The target is a YkgJ family cysteine cluster protein from Planctomycetota, and the sequence used may be a single domain of it. The site spans loops, strands and helices, and mixes aromatic, proline and charged residues.

Target sequence: MSAWYAAGLRFTCTQCGNCCTGAPGHTWVSEEEVDALSRRLGLDRESFLRTYTRPVWRGGKQLVSLIEKKNNDCIFWAKGVGCTVYEDRPRQCRTWPFWRPLIDEREDWDAAARGCPGMNRGALHDATEIEVTAADDGLPE

The binder is a nanobody (VHH) that starts as: QLQLVESGGGLVQAGGSMRLSCAASRNVSRFEMGWHRQAPGKQRELVAKIYSSFTDYADSVKGRFTISRDNTKNTVYLQMNSLKVEDTAVYYCAADLGFGIIDYWGQGTQVTVSS

Co-folded model of the target and the binder:
Amino acid sequence: MSAWYAAGLRFTCTQCGNCCTGAPGHTWVSEEEVDALSRRLGLDRESFLRTYTRPVWRGGKQLVSLIEKKNNDCIFWAKGVGCTVYEDRPRQCRTWPFWRPLIDEREDWDAAARGCPGMNRGALHDATEIEVTAADDGLPE
Amino acid sequence: QLQLVESGGGLVQAGGSMRLSCAASRNVSRFEMGWHRQAPGKQRELVAKIYSSFTDYADSVKGRFTISRDNTKNTVYLQMNSLKVEDTAVYYCAADLGFGIIDYWGQGTQVTVSS
Repeated sequence: MSAWYAAGLRFTCTQCGNCCTGAPGHTWVSEEEVDALSRRLGLDRESFLRTYTRPVWRGGKQLVSLIEKKNNDCIFWAKGVGCTVYEDRPRQCRTWPFWRPLIDEREDWDAAARGCPGMNRGALHDATEIEVTAADDGLPE
Repeated sequence: QLQLVESGGGLVQAGGSMRLSCAASRNVSRFEMGWHRQAPGKQRELVAKIYSSFTDYADSVKGRFTISRDNTKNTVYLQMNSLKVEDTAVYYCAADLGFGIIDYWGQGTQVTVSS
């Protein structure tokens, strides 16, 4: 039983900002990603958490999300520049659009493609690469 | 395409109860599901949301409304008790993959609470 993406899917990020701007959401960060971002910004962990993140309680567990600007853009998005921490972006951002829930159904992929100009264009990612990427997409369980 | 169909709305007296259902066209167990409402002349507002077994509610409905889901039927429910005239609105079911980029909406069902 081959996946609907058995021939692969095309994607190359155009840095359009659509996933970093607009409606409020969550950009989940692991402890390892907090450490990487803190080092990049020259901040200790506690200062980074206080300045750039917010706690989110889910199921008796505290998860951590990046904060947003007043206009709901990701705190690290800058018009004309893109993501200011691109090289250390969290797995959620790094693995887009190859998230497990997004690739399970063609219809969800097609819906996302309407808002992401890099989808169905650019580099071909084969099914094996897609599965490996989706296995560690950074989305909470 | 994921489709969401709300049912159960209608006219109810203040103090009464009503249960809304949202039937999904396929498995939605991975989605954050929610109910939103839009009263005349107001913006759409979140009422309740559920992810896995965990729920959250707008302050205005806490203690009166309960969201639940039955994944075997791909259905999400909103039990509304102690209804007030202020609860009058079109109620929309929403499904979100939790990322702010992809969401699906139902067509809405009218709830009217009369005094």

Numbering is sequential along each chain and follows no antibody scheme. All structures and changes in binding here are computed, and none is measured.

The first replacement, F31W in CDR1, likely favors complex formation by a wide margin. The starting design cannot be placed reliably on the target, whereas this mutant settles with W31 against target D108. The larger ring may help seat the loop, and it is carried forward.

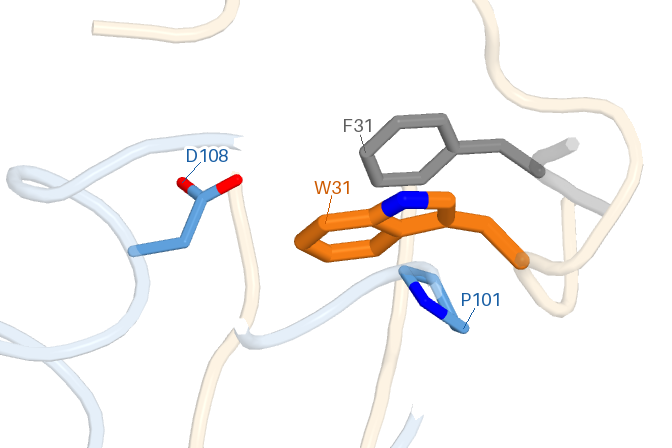
F31W beside target P101 and D108, with the old side chain gray, the new one orange and target residues blue. Dashes in these pictures mark polar contacts in a single prediction; the description keeps to bonds found in a majority of the models.

S53G in CDR2 is predicted to make binding little different from that of the best design so far. Serine and glycine both just graze target R58. Elsewhere, binder Y51 trades its hydrogen bond to the target P140 backbone for packing against target W28, and binder I102 leaves target D108. Serine stays.

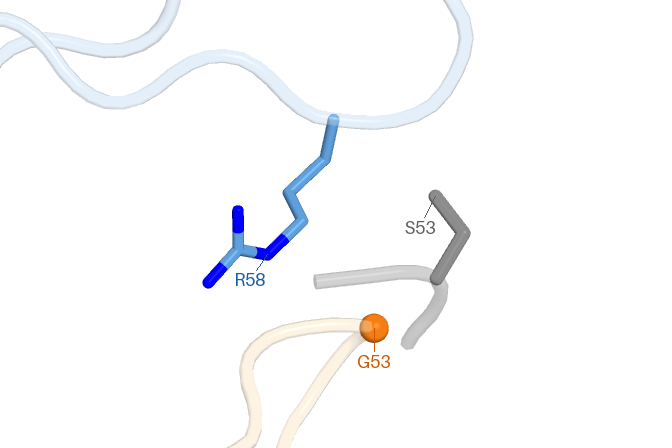
S53G beside target R58.

If Y104K were made in CDR3, binding would probably be severely compromised. Y104 hydrogen bonds to target D108, and the lysine mutant has no reliable placement. Lysine might seem a natural partner for aspartate, but its charge apparently cannot substitute for the rigid ring and hydroxyl. Tyrosine stays.

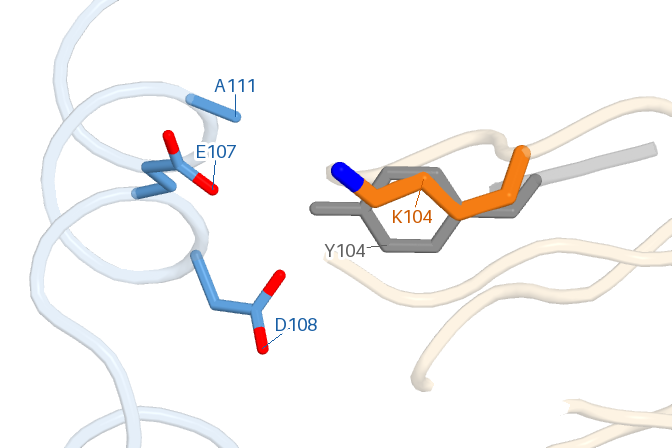
Y104K with target E107, D108 and A111.

M33V in CDR1 likely leaves complex formation about the same. Neither side chain keeps a steady contact with the target, which may explain the tolerance. It is not adopted.

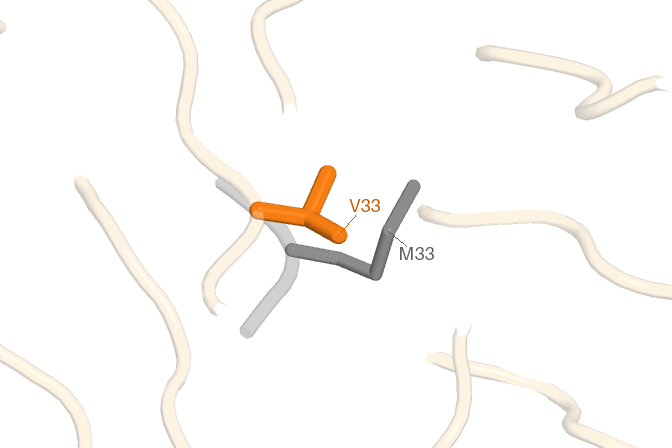
M33V, with no target residue near enough to draw.

Y51W+F99G is expected to make binding weaker and is dropped. In CDR2, W51 rests against target W28 and P140 but loses the tyrosine's hydrogen bond to the P140 backbone. In CDR3, F99 lies against target C19, G25 and H26, whereas glycine only brushes target N18 and C19. Removing that ring is a plausible cost, though either replacement could be responsible.

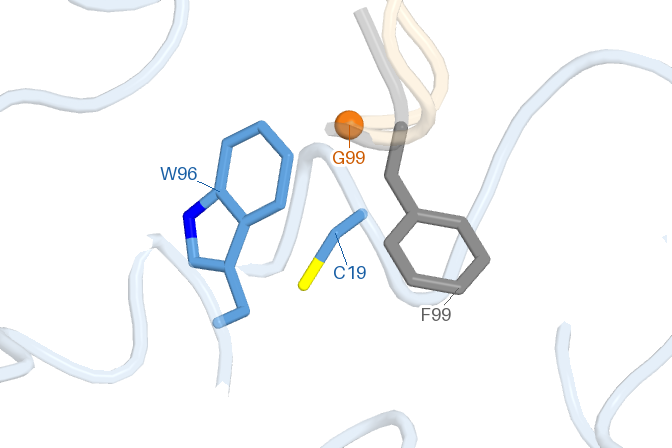
F99G near target C19 and W96, with the old binder laid onto the new pose.

If R30W+S53Q were introduced, binding would probably suffer greatly. In CDR1, R30 packs against target P101, forms a salt bridge with target D137 and hydrogen bonds to the target L139 backbone. Tryptophan offers only packing, against target R100 and P101, while Q53 loses the serine's faint contact with target R58. The missing arginine bonds seem the likelier cause, but are not tested alone. Neither replacement is kept.

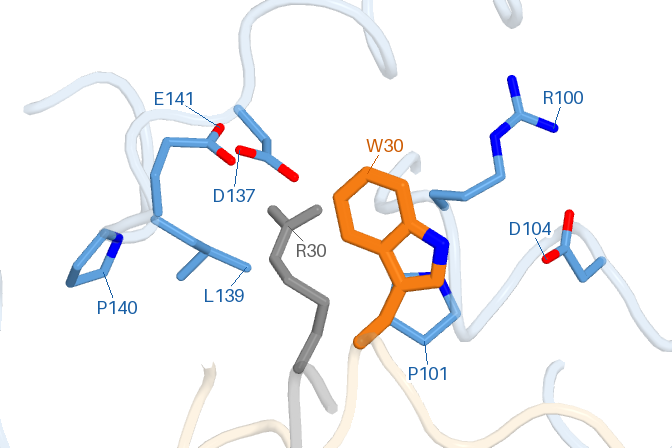
R30W among target R100, P101, D137 and L139 through E141.

R30Y+G98F likely disfavors complex formation strongly and is set aside. The mutant cannot be positioned with confidence, so its contacts are unknown. Tyrosine removes the charge that pairs with target D137, and phenylalanine adds bulk where G98 in CDR3 skims target C19, W96 and W99. Either could unseat the binder.

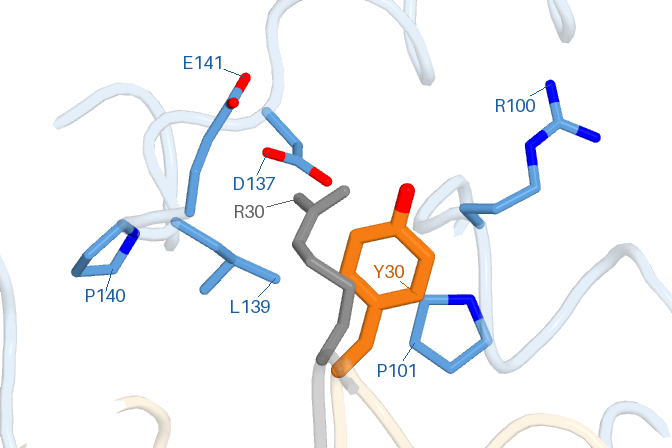
R30Y with target R100, P101, D137 and L139 through E141.

S53E makes no appreciable difference to predicted binding. Glutamate turns a glancing contact with target R58 into packing and a salt bridge, and binder Y51 gains contact with target W28. The cost of pulling water away from the charges may cancel the benefit of pairing them. Serine again stays.

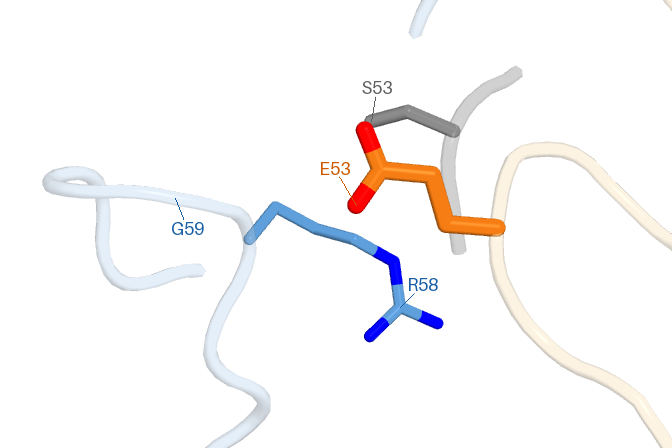
S53E next to target R58 and G59.

If G98V were made, binding would probably be badly compromised. Glycine lightly touches target C19, W96 and W99, and with valine no dependable pose emerges. This single replacement suggests that the position needs glycine's small size or backbone freedom, which would also fit the phenylalanine mutant. Glycine is retained.

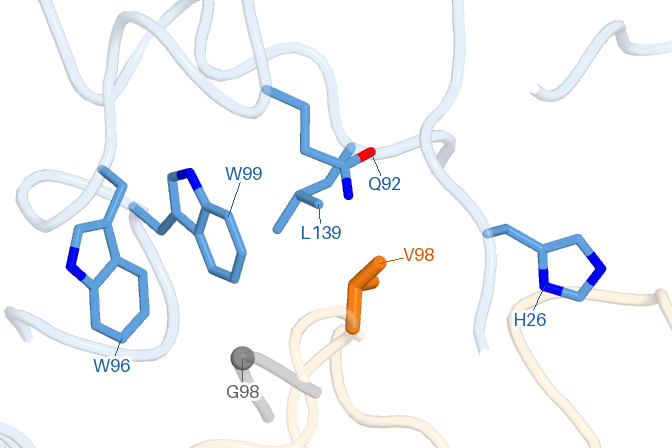
G98V laid onto the earlier design's pose, near target H26, Q92, W96, W99 and L139.

D103T in CDR3 likely favors complex formation, and it joins F31W in the best design so far. Neither aspartate nor threonine contacts the target steadily, so local contacts do not explain the gain. Elsewhere, binder S52 and S53 gain hydrogen bonds to target R58, while binder I102 leaves target L102. The effect may be indirect, through loop shape or overall charge.

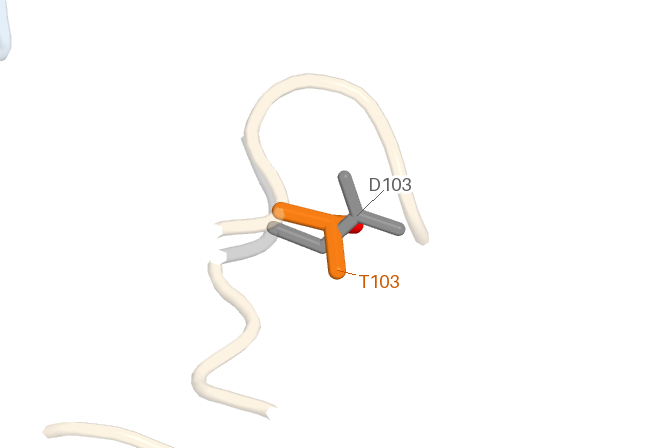
D103T, with no target residue within drawing range.

K49P+Y51D in CDR2 makes modelled binding stronger, and both replacements are carried forward. K49 only grazes target P24, and proline has no steady target contact. Position 51 gives up target P140, and the aspartate instead lies against target V56 and R58, forming a salt bridge with the arginine. The backbones of binder Q1 and S29 gain hydrogen bonds to target E107 and R58 respectively, while binder S52 loses its bonds to target R58 and E141. Charge pairing and a reshaped loop may both contribute, but their shares cannot be separated.

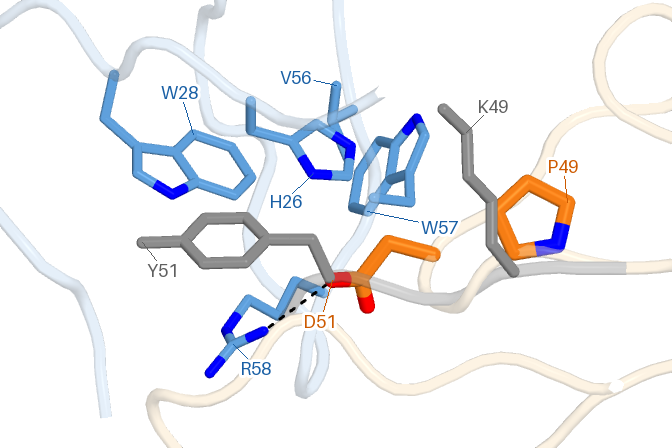
K49P+Y51D near target H26, W28, V56, W57 and R58, with the old binder laid onto the new pose.

If Y104W were added to this design, binding would probably be compromised. Tryptophan keeps the tyrosine's packing and hydrogen bond with target D108 and also reaches target L102. However, contacts shift elsewhere: binder Q1 moves from target E107 to E105, binder S29 loses target R58, and binder E32 leaves target G25. The larger ring may nudge the binder into a poorer fit, so tyrosine remains.

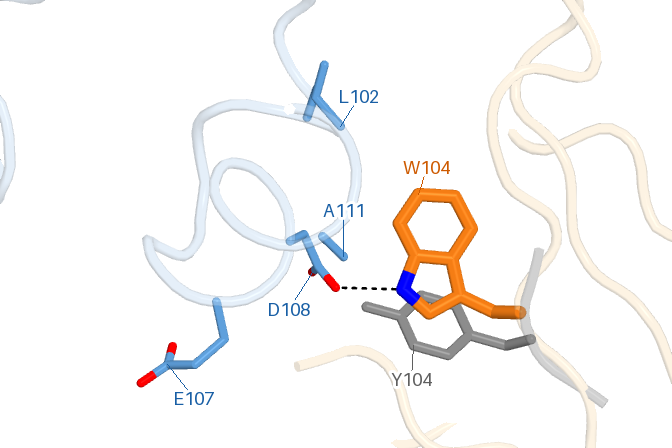
Y104W with target L102, E107, D108 and A111.

S29D+L97P likely disfavors complex formation and is not kept. Position 29 retains its backbone hydrogen bond to target R58. L97 rests against target W99 and P101, whereas proline meets target L102, and binder F99 shifts from target G25 and H26 toward Q92, C93 and W96. Proline may distort CDR3, although a cost from the new aspartate cannot be excluded.

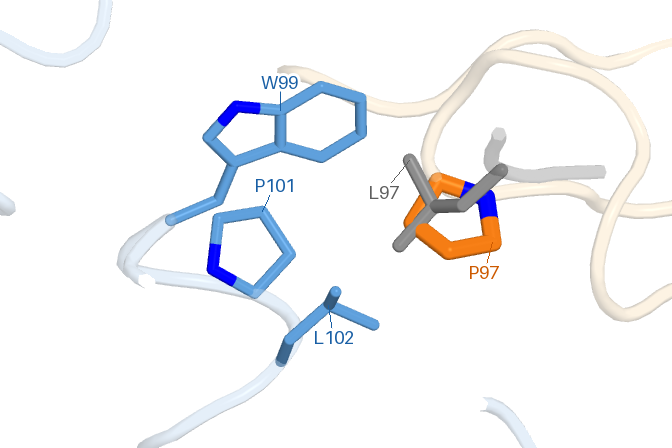
L97P beside target W99, P101 and L102.

E32N+F99T is computed to make binding weaker and is also dropped. In CDR1, E32 lies against target G25 and H26 and hydrogen bonds to the histidine's backbone and side chain, whereas asparagine bonds to target R58. T99 touches target W99 in place of the C19, P24, G25 and H26 patch that phenylalanine covers. Both replacements withdraw from the same target loop, which probably accounts for the loss.

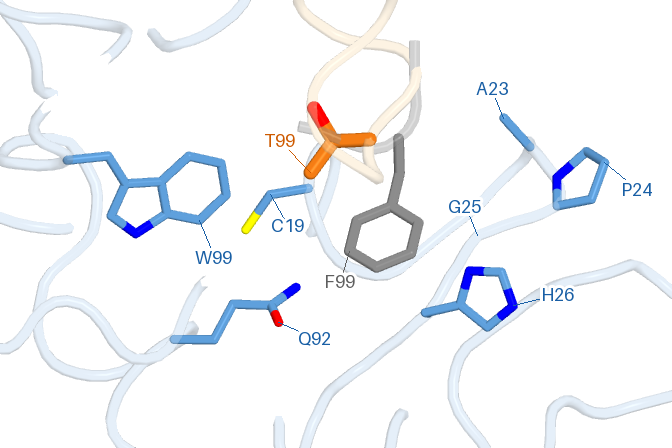
F99T with target C19, A23 through H26, Q92 and W99.

If S29R were made in CDR1, binding would probably be essentially untouched. Arginine preserves the backbone hydrogen bond to target R58 and adds packing and a salt bridge with target E141, while binder D51 loses contact with target V56. As with S53E, an extra charge pair brings no clear gain, and serine is kept.

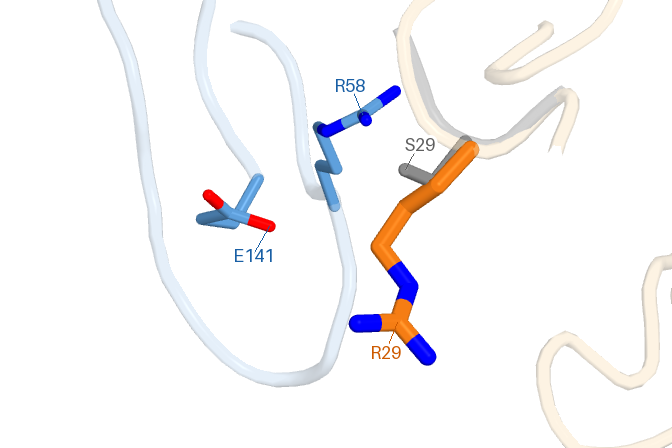
S29R near target R58 and E141.

R26K in CDR1 likely leaves complex formation largely unaffected. Lysine maintains the salt bridge with target D108 and adds another with target E105, suggesting that either positive side chain suits this acidic patch. Arginine stays.

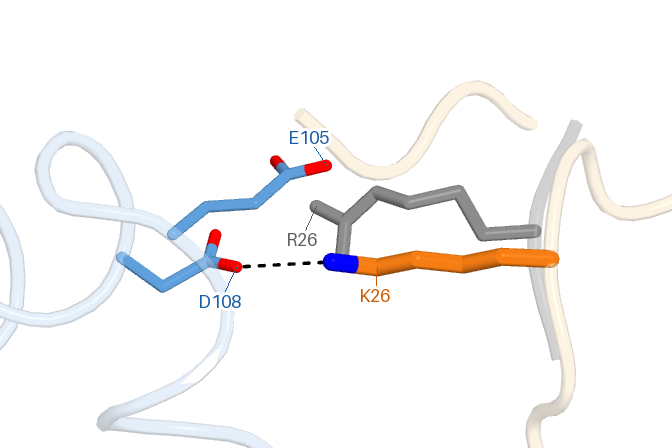
R26K beside target E105 and D108.

I102K in CDR3 is predicted to make binding much weaker and is discarded. Isoleucine fits against helical target residues D108 and A111, whereas lysine keeps only A111 and forms no salt bridge. Binder F99 also slips from target G25 and H26, and binder I101 from target N18. This spot appears to call for nonpolar packing despite the nearby acid.

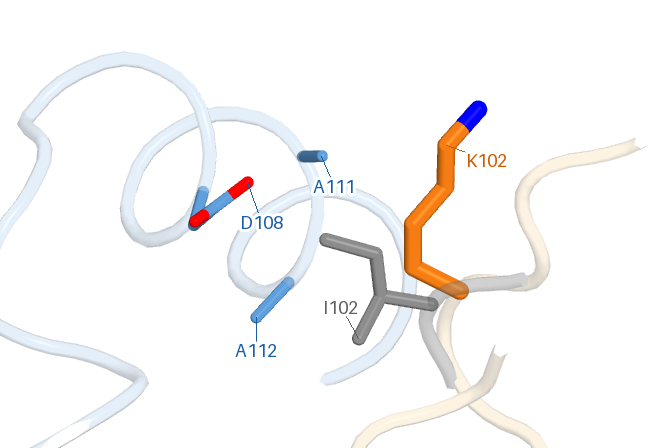
I102K with target D108, A111 and A112.

The best design overall carries F31W+K49P+Y51D+D103T. It has a confidently modelled interface and is predicted to bind far better than the start.

Final sequence: QLQLVESGGGLVQAGGSMRLSCAASRNVSRWEMGWHRQAPGKQRELVAPIDSSFTDYADSVKGRFTISRDNTKNTVYLQMNSLKVEDTAVYYCAADLGFGIITYWGQGTQVTVSS

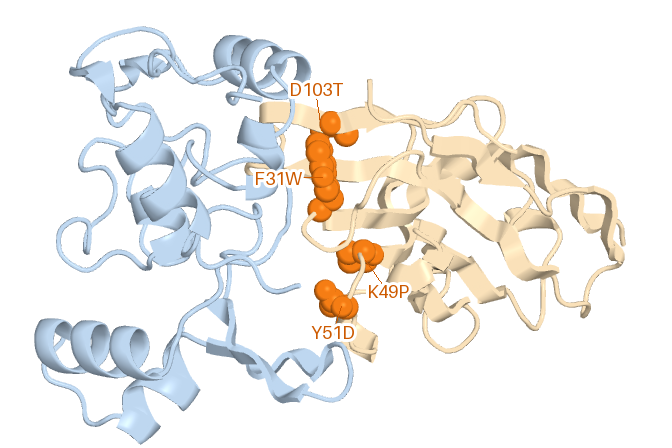
The whole final complex, with the target pale blue, the binder pale orange and side chains that differ from the start as orange spheres.

The predictions favor a largely nonpolar CDR3 against this target. Binder L97 covers target W99 and P101, binder F99 covers target C19 and P24 through H26, and binder I101 and I102 meet the target surface around W96, A111 and A112. Among the residues tried, glycine does best at binder position 98, and tyrosine at 104, facing target D108.

In CDR1, they favor tryptophan at 31, which ends up against target P101, along with a positive residue at 26 near target D108. They also support keeping binder R30, finally paired with target E141, and binder E32, bonded to target H26, though these are only changed alongside other positions. In CDR2, P49 and D51 are favored together, with the acid facing target R58. Away from direct contact, threonine is preferred to aspartate at binder position 103.

The predictions argue against bulk at binder position 98, lysine at 102 or 104, and replacements that pull the binder off the target loop around G25 and H26. Extra salt bridges from binder positions 26, 29 or 53 are tolerated but are not expected to strengthen binding appreciably.